Student: What is the target, and where does the binder sit?

Tutor: It is an FMN-binding split barrel domain protein of the general stress protein family, from Alphaproteobacteria. The site is a face of strands and bordering loops, mixing greasy and polar side chains.

Student: Here is the target sequence: MESHVRERFWKAFAASPFIMMRLESAHGHAEPMTALLDKEAHHAVWFVCKRDNRIGAGGRAMGQVMTKGHDVFACIAGTLVEETDPAVRDRHWTNHVEAWFPNGKHDPSIVMLRFEIDDAEVWTSDVGITGLFKLATGGTIDPSRTGEHEVGAV

And the starting 86-residue minibinder: GRIVEAYMKDREGKVASEIYPEEYLIANLGSKENVEDFVDRQRMMQAFFMYMQQNGVDLRDPEAVGKYFQKFVKEFPSAEDFFASQ

Modelled complex:
């Protein structure tokens, strides 16, 4: 059940990876963002934006996803940190990113952020099961789960 | 939990096309088609939150949220269908 919902989320999200992002410290509207994914890393997603974007400062953040088919809904929490590994930055510097940041990946006004996911609530239209579950290999255990044995989804 | 905070924000919020210029959204989402798709998703999310409010769903109960998500999607193929019913 859990792995089915997790796989369904990532498959649907990867096909059309649009997410509403917000810093926990912020007021106002969420930022509509395209997430950059690593097929083998379900602990994190990446964003490229201007440093003055309202998520650009980083820190505790949350995302909301409704997938394209309207059949998966998720509320995701984690931490935004600057991605500084050149190999990772090069891997995520796609044609789409290049088109919208013409001064290139070394433009000092641009930041690549890694969103380290530590918990999520996920629901699907054909399964009413939900709960907190770890999305990341070796990731942070959510203290609110305090030794509970349940791992679930929508 | 996380859904409670999302509910408070989305219940009072506007969709992205009401806040941001189209050019900015195209930059963030890649194309006009993607912007339209994203706004549809936002409207569907808003509709779902209203549906849960109308049915007295306890947002702290993940099983109840899931039950009503299934009912909502079956009953309202689009956000337009939901809002027309209001």

Tutor: Every structure and outcome here is computed, not measured. Each variant is compared with the parent, the best design so far.

Student: Do Ile3Val and Tyr20Arg together weaken the binder's hold?

Tutor: Yes, the predicted hold is far weaker. In the first strand, Ile3 touched the target's Phe73, Cys75 and Trp123; valine finds no steady partner. In the second, Tyr20 lay against the target's Pro32 and hydrogen-bonded to its Ala30 backbone; arginine does neither. The binder shifts, and either edit could be responsible.

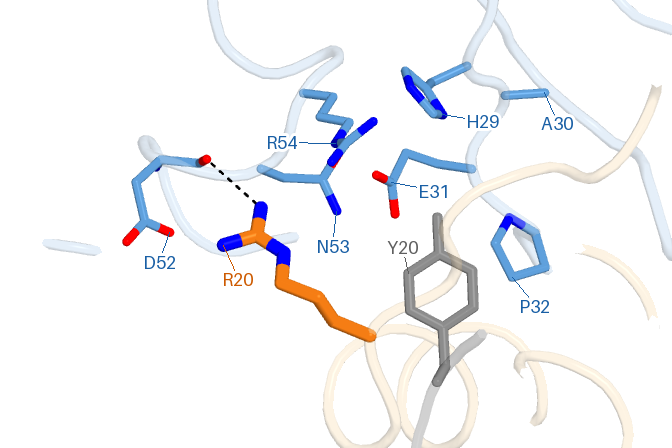
Tyr20Arg near the target's Ala30, Glu31 and Pro32, with the old side chain gray, the new one orange and target residues blue. These views use one predicted model apiece and draw its polar contacts as dashes; a bond that most other predictions lack is treated as absent in the text.

Student: Which binds more tightly, the Lys9Leu variant or the parent?

Tutor: The variant, by prediction, so it becomes the parent. Lys9 rested against the target's Arg22. The binder now shifts, and Leu9 makes backbone hydrogen bonds to the target's Arg22 and Gln64. Removing a positive charge beside arginine may let this strand settle.

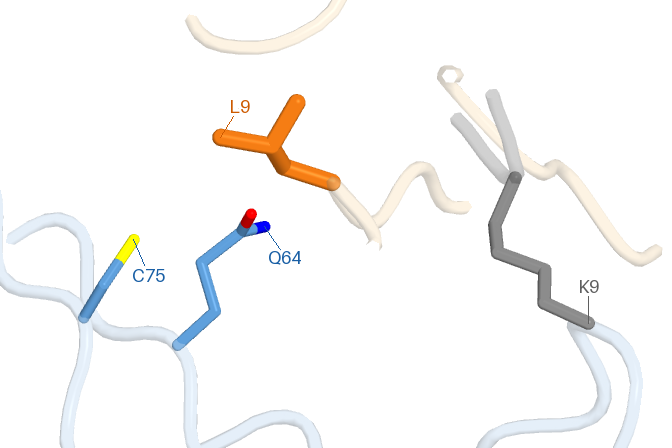
Lys9Leu near the target's Gln64 and Cys75, with the old binder laid onto the new pose.

Student: Does Asn34Ile with Gln70Asp improve affinity?

Tutor: No, predicted affinity is poorer. Ile34, in the second helix, still touches the target's Phe18. Asp70, in the third, hydrogen-bonds to the target's Ser125 but loses glutamine's contact with its Val127. This pair alone cannot separate their effects.

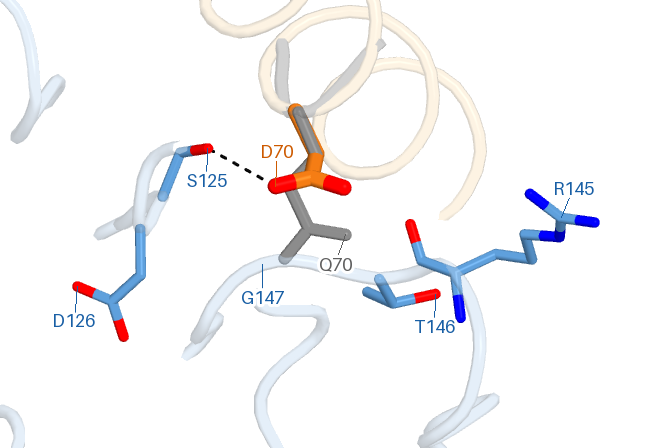
Gln70Asp near the target's Ser125 and Asp126, with the old binder laid onto the new pose.

Student: How does Asn34Ile alone affect the bound state?

Tutor: It is predicted to destabilise it. Contact with the target's Phe18 persists, but the binder's Leu29 loses that ring, and its Asn28 loses a backbone bond to the target's Thr34. The substitution seems to disturb the neighbouring helix.

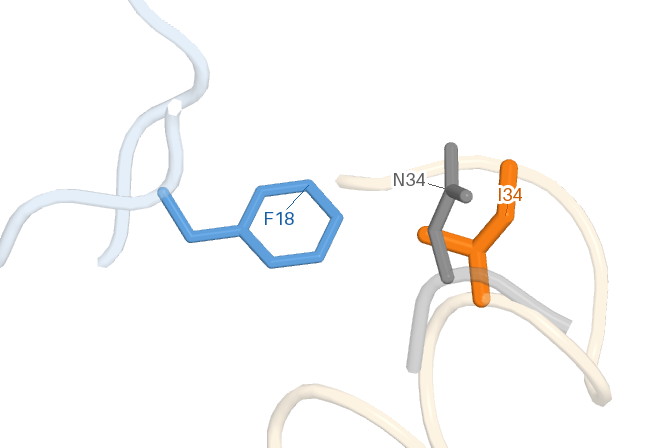
Asn34Ile beside the target's Phe18.

Student: What is the impact of Met8Asp with Leu29Phe on binding?

Tutor: Negative, the predictions suggest. Met8, in the first strand, nestled among the target's Met20, Arg22, Met62 and Gln64; aspartate has no lasting contact. Phe29, in the first helix, keeps the target's Phe18 but trades Met33 for Pro32. The binder shifts and first-strand backbone bonds disappear, with neither edit singled out.

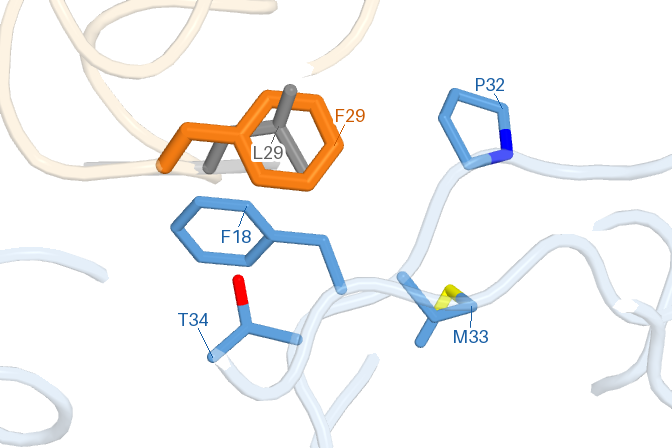
Leu29Phe near the target's Phe18, Pro32 and Met33.

Student: How does Phe38Tyr with Phe69Trp compare with the parent?

Tutor: It is predicted to do far worse. Tyr38, in the second helix, retains the target's Met20 and Pro32. Trp69, in the third, gains the target's His70 but loses Asp71, Val72 and Ser125. A hydroxyl in greasy surroundings or an oversized ring could be the cause.

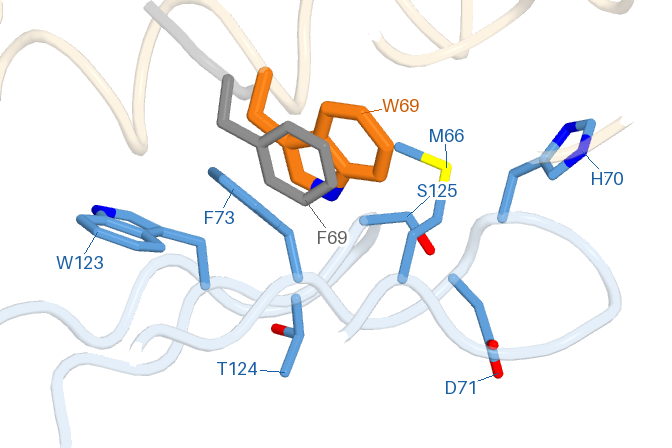
Phe69Trp near the target's Met66, Phe73 and Trp123.

Student: Do Met8Val and Gly30Phe loosen the hold?

Tutor: Yes, the computed hold is much weaker. Met8 had broad contacts, while Gly30, in a loop, only grazed the target's Trp100. The variant cannot be placed reliably, so contacts offer no explanation.

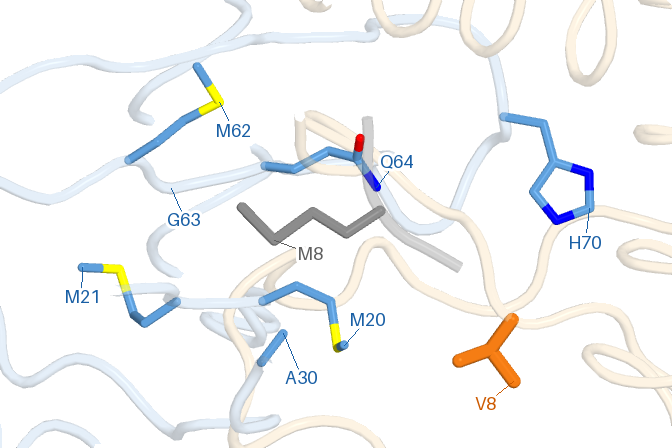
Met8Val near the target's Met20, Met62 and Gln64, with the variant laid onto the parent's pose.

Student: Between Asn34Ser and the parent, which binds more tightly?

Tutor: The parent is expected to. Serine still touches the target's Phe18, so contacts don't explain the loss. Since isoleucine also fell short, asparagine's particular shape or amide may matter.

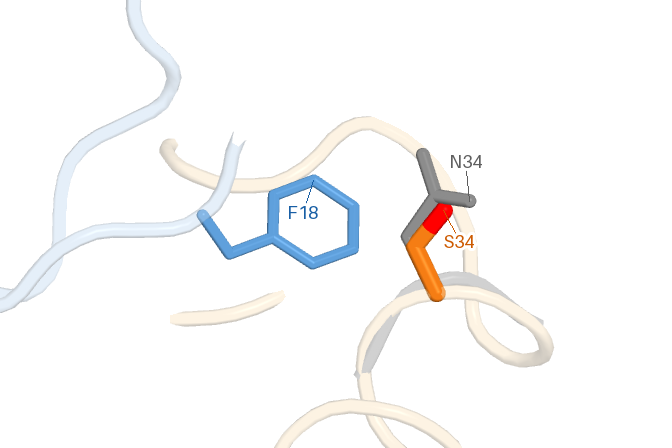
Asn34Ser beside the target's Phe18.

Student: Does Met8Ser with Arg41Gln give better affinity?

Tutor: Yes, better predicted affinity, and both edits join the parent. Ser8 swaps methionine's packing for a hydrogen bond to the target's Arg22. Gln41, in the second helix, gives up arginine's bonds to the target backbone but still bonds to its Ser16 and touches Met66, Thr67 and Lys68. The binder's Asp37 gains a salt bridge to that lysine, perhaps helped by removing the nearby positive charge. Neither edit can take sole credit.

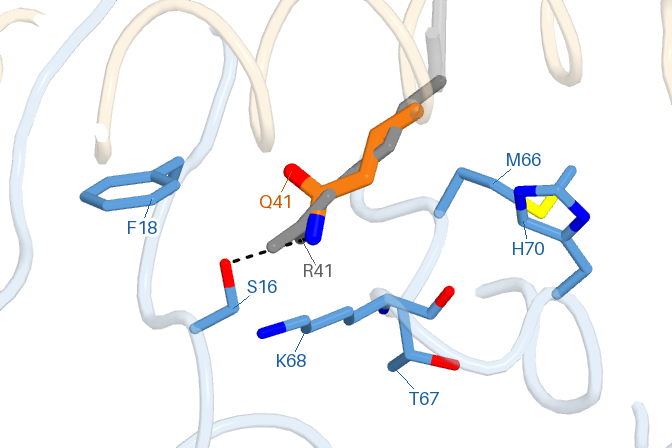
Arg41Gln near the target's Ser16, Met66 and Lys68.

Student: What does Phe69Leu do to the bound state?

Tutor: It destabilises the modelled complex. Leucine keeps the target's Trp123, Thr124 and Ser125 but loses Met66, Asp71, Val72 and Phe73. It seems too small to span the surface phenylalanine covers.

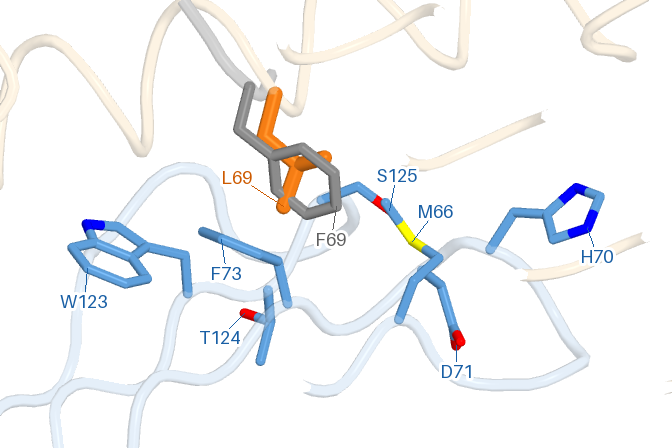
Phe69Leu near the target's Met66, Phe73 and Trp123.

Student: How would you describe the effect of Ala16Ile on binding?

Tutor: Negligible, by prediction, so the parent stays. In the second strand, alanine skimmed the target's Arg22 and Gly28, and isoleucine only brushes Gly28. The extra bulk apparently finds little to bury.

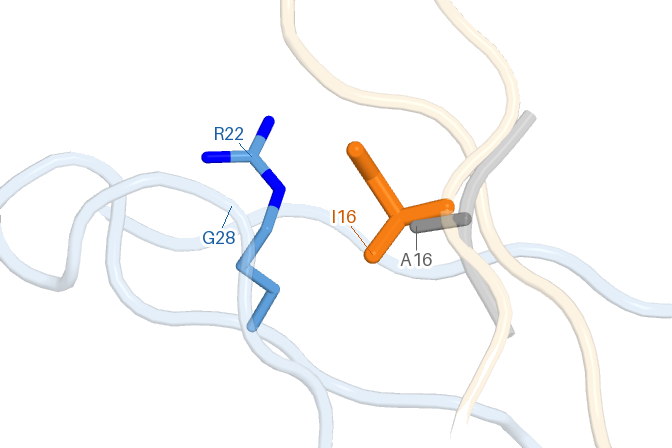
Ala16Ile near the target's Arg22 and Gly28.

Student: Evaluate Leu29Glu with Gln70Leu against the parent.

Tutor: It is expected to underperform badly. Glu29 hydrogen-bonds to the target's Thr34 and His96 but loses Met33, and puts a charge beside Phe18. Leu70 makes only faint contacts where glutamine lay against the target's Ser125 and Val127. Either loss could outweigh the new bonds.

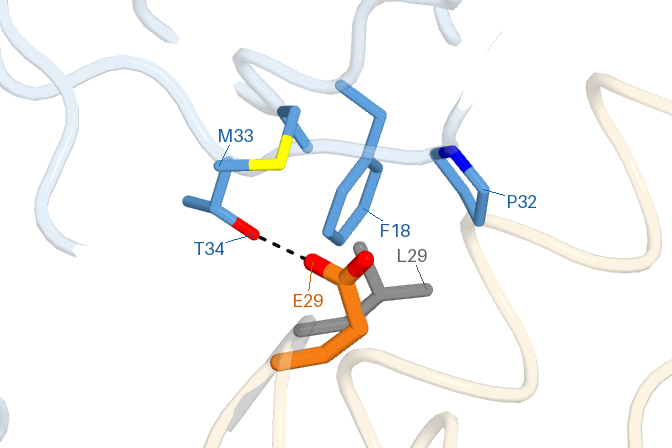
Leu29Glu near the target's Phe18, Met33 and Thr34.

Student: Does Gly30Asn reduce the hold?

Tutor: Yes, the predicted hold weakens. Unlike glycine, Asn30 rests against the target's Trp100 and Phe101 and forms backbone bonds to His96 and Trp100. However, the binder's Ser8 and Glu18 lose their bonds to the target's Arg22 and His29. This loop may need glycine's flexibility.

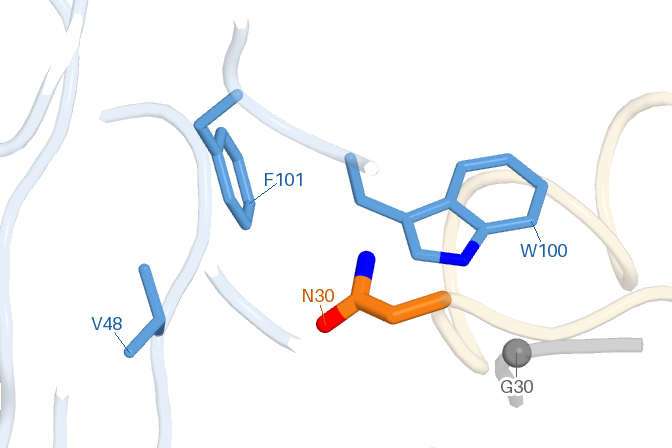
Gly30Asn near the target's Trp100 and Phe101.

Student: Which binds more tightly, Leu9Val or the parent?

Tutor: Neither; they are predicted to be about equivalent, and Leu9 stays. Valine preserves both the backbone bond and the packing with the target's Gln64, so leucine's extra length seems unnecessary.

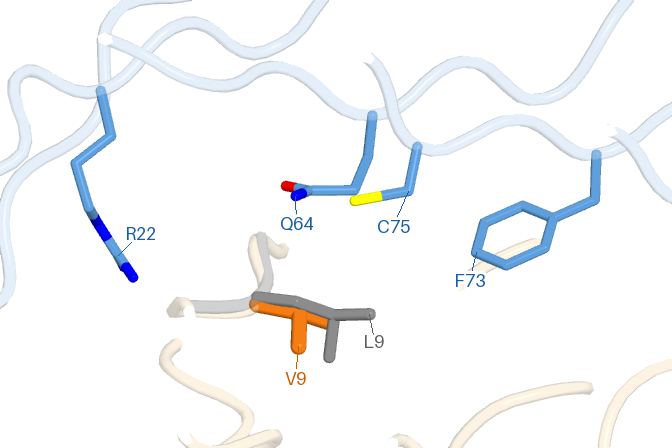
Leu9Val near the target's Arg22 and Gln64.

Student: Do Ala6Ile and Gln42Arg raise affinity?

Tutor: No, computed affinity falls. Ile6, in the first strand, touches the target's Met20 as alanine did. Arg42, in the second helix, presses closer to that methionine and hydrogen-bonds to the target's Gln64. The binder's Tyr20 loses Met20 and its Ser8 loses Arg22, suggesting crowding by one or both edits.

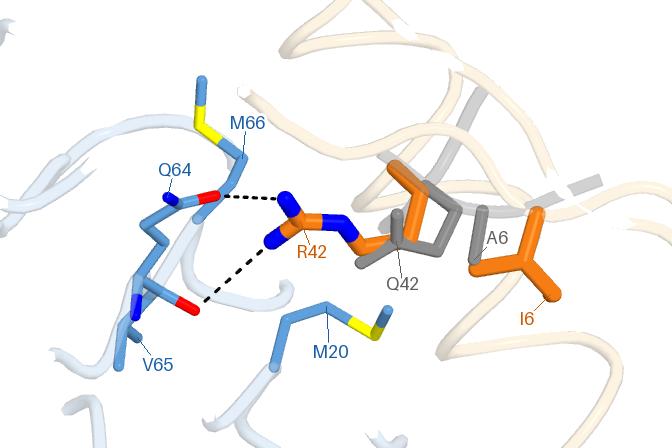
Gln42Arg and Ala6Ile near the target's Met20 and Gln64.

Student: How would you characterise the bound state with Gln70Lys?

Tutor: Essentially unaltered in the prediction, so Gln70 remains. Lysine keeps the target's Ser125 and lets go of Val127, suggesting that the latter contact is dispensable.

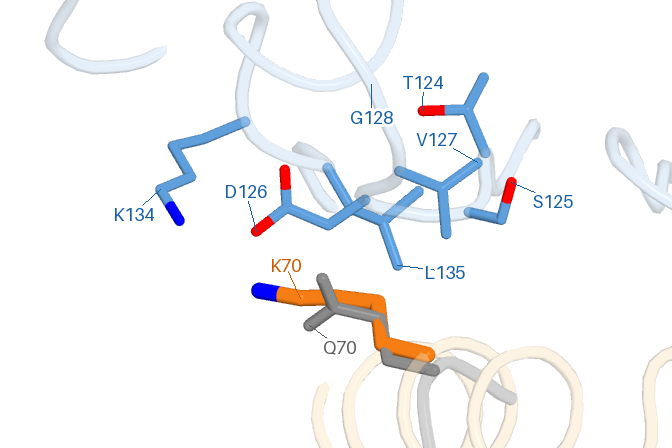
Gln70Lys near the target's Ser125 and Val127.

Student: What impact does Glu63Arg have on binding?

Tutor: Little is predicted, and the parent stands. This third-helix glutamate hardly reached the target's Thr146, and arginine has no consistent partner. Charge probably matters little at this fringe.

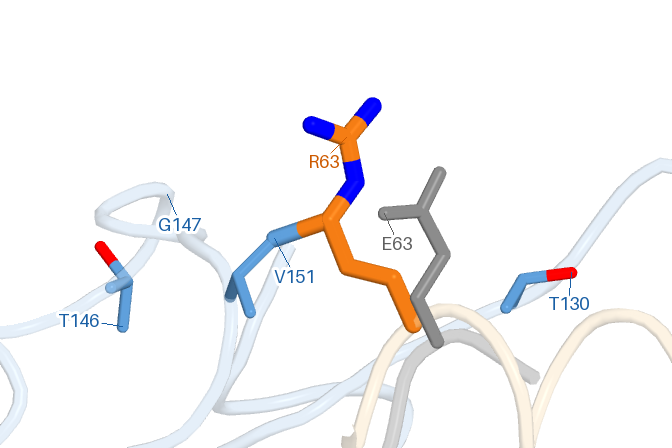
Glu63Arg near the target's Thr146 and Gly147.

Student: How does Leu9Tyr measure up to the parent?

Tutor: It is expected to roughly match it, so leucine stays. Tyrosine keeps the backbone bond to the target's Gln64 and also reaches Phe73 and Cys75. Leucine, valine and tyrosine all share that bond, which may matter more than side-chain size.

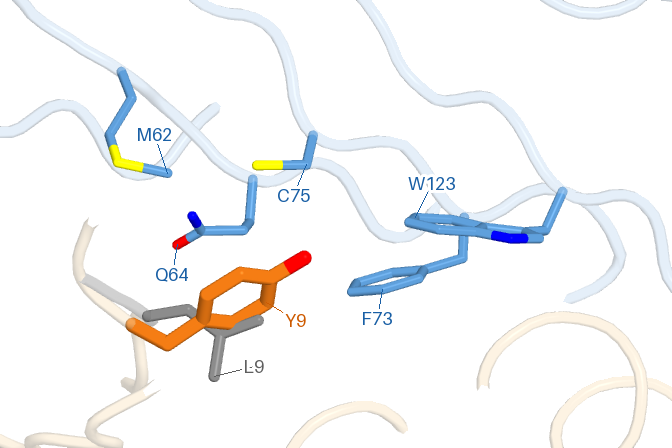
Leu9Tyr near the target's Gln64, Phe73 and Cys75.

Student: Do Ala16Tyr and Asp37Glu weaken the hold?

Tutor: No, the modelled hold is about the same, and neither is kept. Tyr16 leans on the target's Arg22, which alanine only skimmed. Glu37, in the second helix, preserves the salt bridge to the target's Lys68 and adds contact with Phe18, without evident benefit.

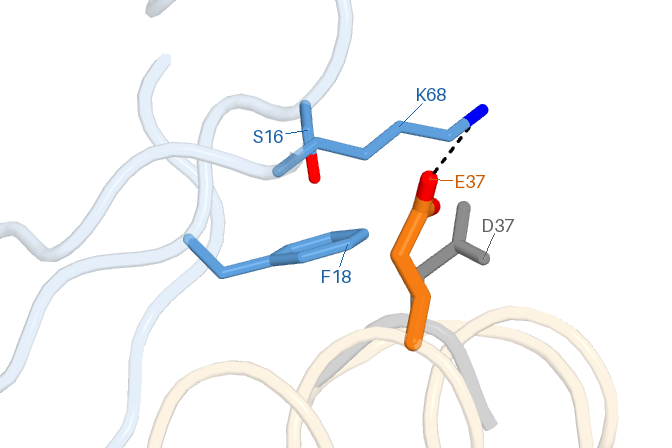
Asp37Glu near the target's Phe18 and Lys68.

Student: Which design is best overall?

Tutor: The one carrying Lys9Leu, Met8Ser and Arg41Gln, predicted to bind far better than the start, with a confidently modelled interface: GRIVEAYSLDREGKVASEIYPEEYLIANLGSKENVEDFVDQQRMMQAFFMYMQQNGVDLRDPEAVGKYFQKFVKEFPSAEDFFASQ

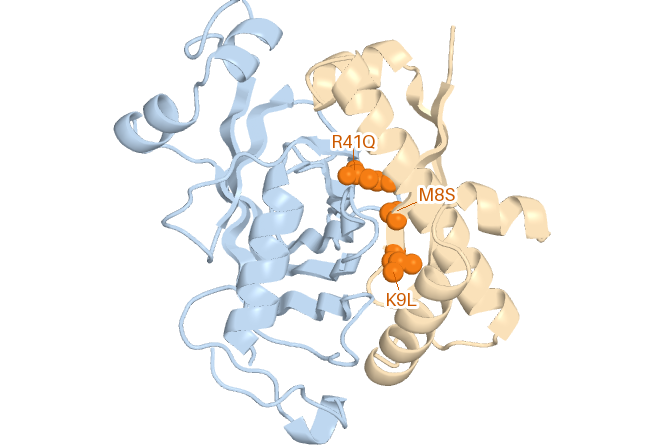
The final complex, with the target pale blue, the binder pale orange and side chains that differ from the start as orange spheres.

Student: What does this target want from a binder?

Tutor: The predictions favor a greasy centre with polar edges. The binder's Phe69 spans the target's Met66, Phe73 and Trp123, supported by binder residues Met45, Phe48 and Phe49. The binder's Tyr20, Leu29 and Phe38 cover the patch around the target's Phe18, Met20 and Pro32.

At the edges, they favor an uncharged binder residue 9 whose backbone bonds to the target's Gln64, the combination of Ser8 and Gln41, and an acid at 37 facing the target's Lys68. Binder positions 16 and 63 look tolerant.

They argue against shrinking Phe69 or replacing Gly30 or Asn34. Less certainly, since those edits came in pairs, they disfavor charges at binder positions 20 and 29, larger rings at 38 and 69, and added bulk around the target's Met20. New contacts alone do not guarantee better predicted binding, especially when existing ones are displaced.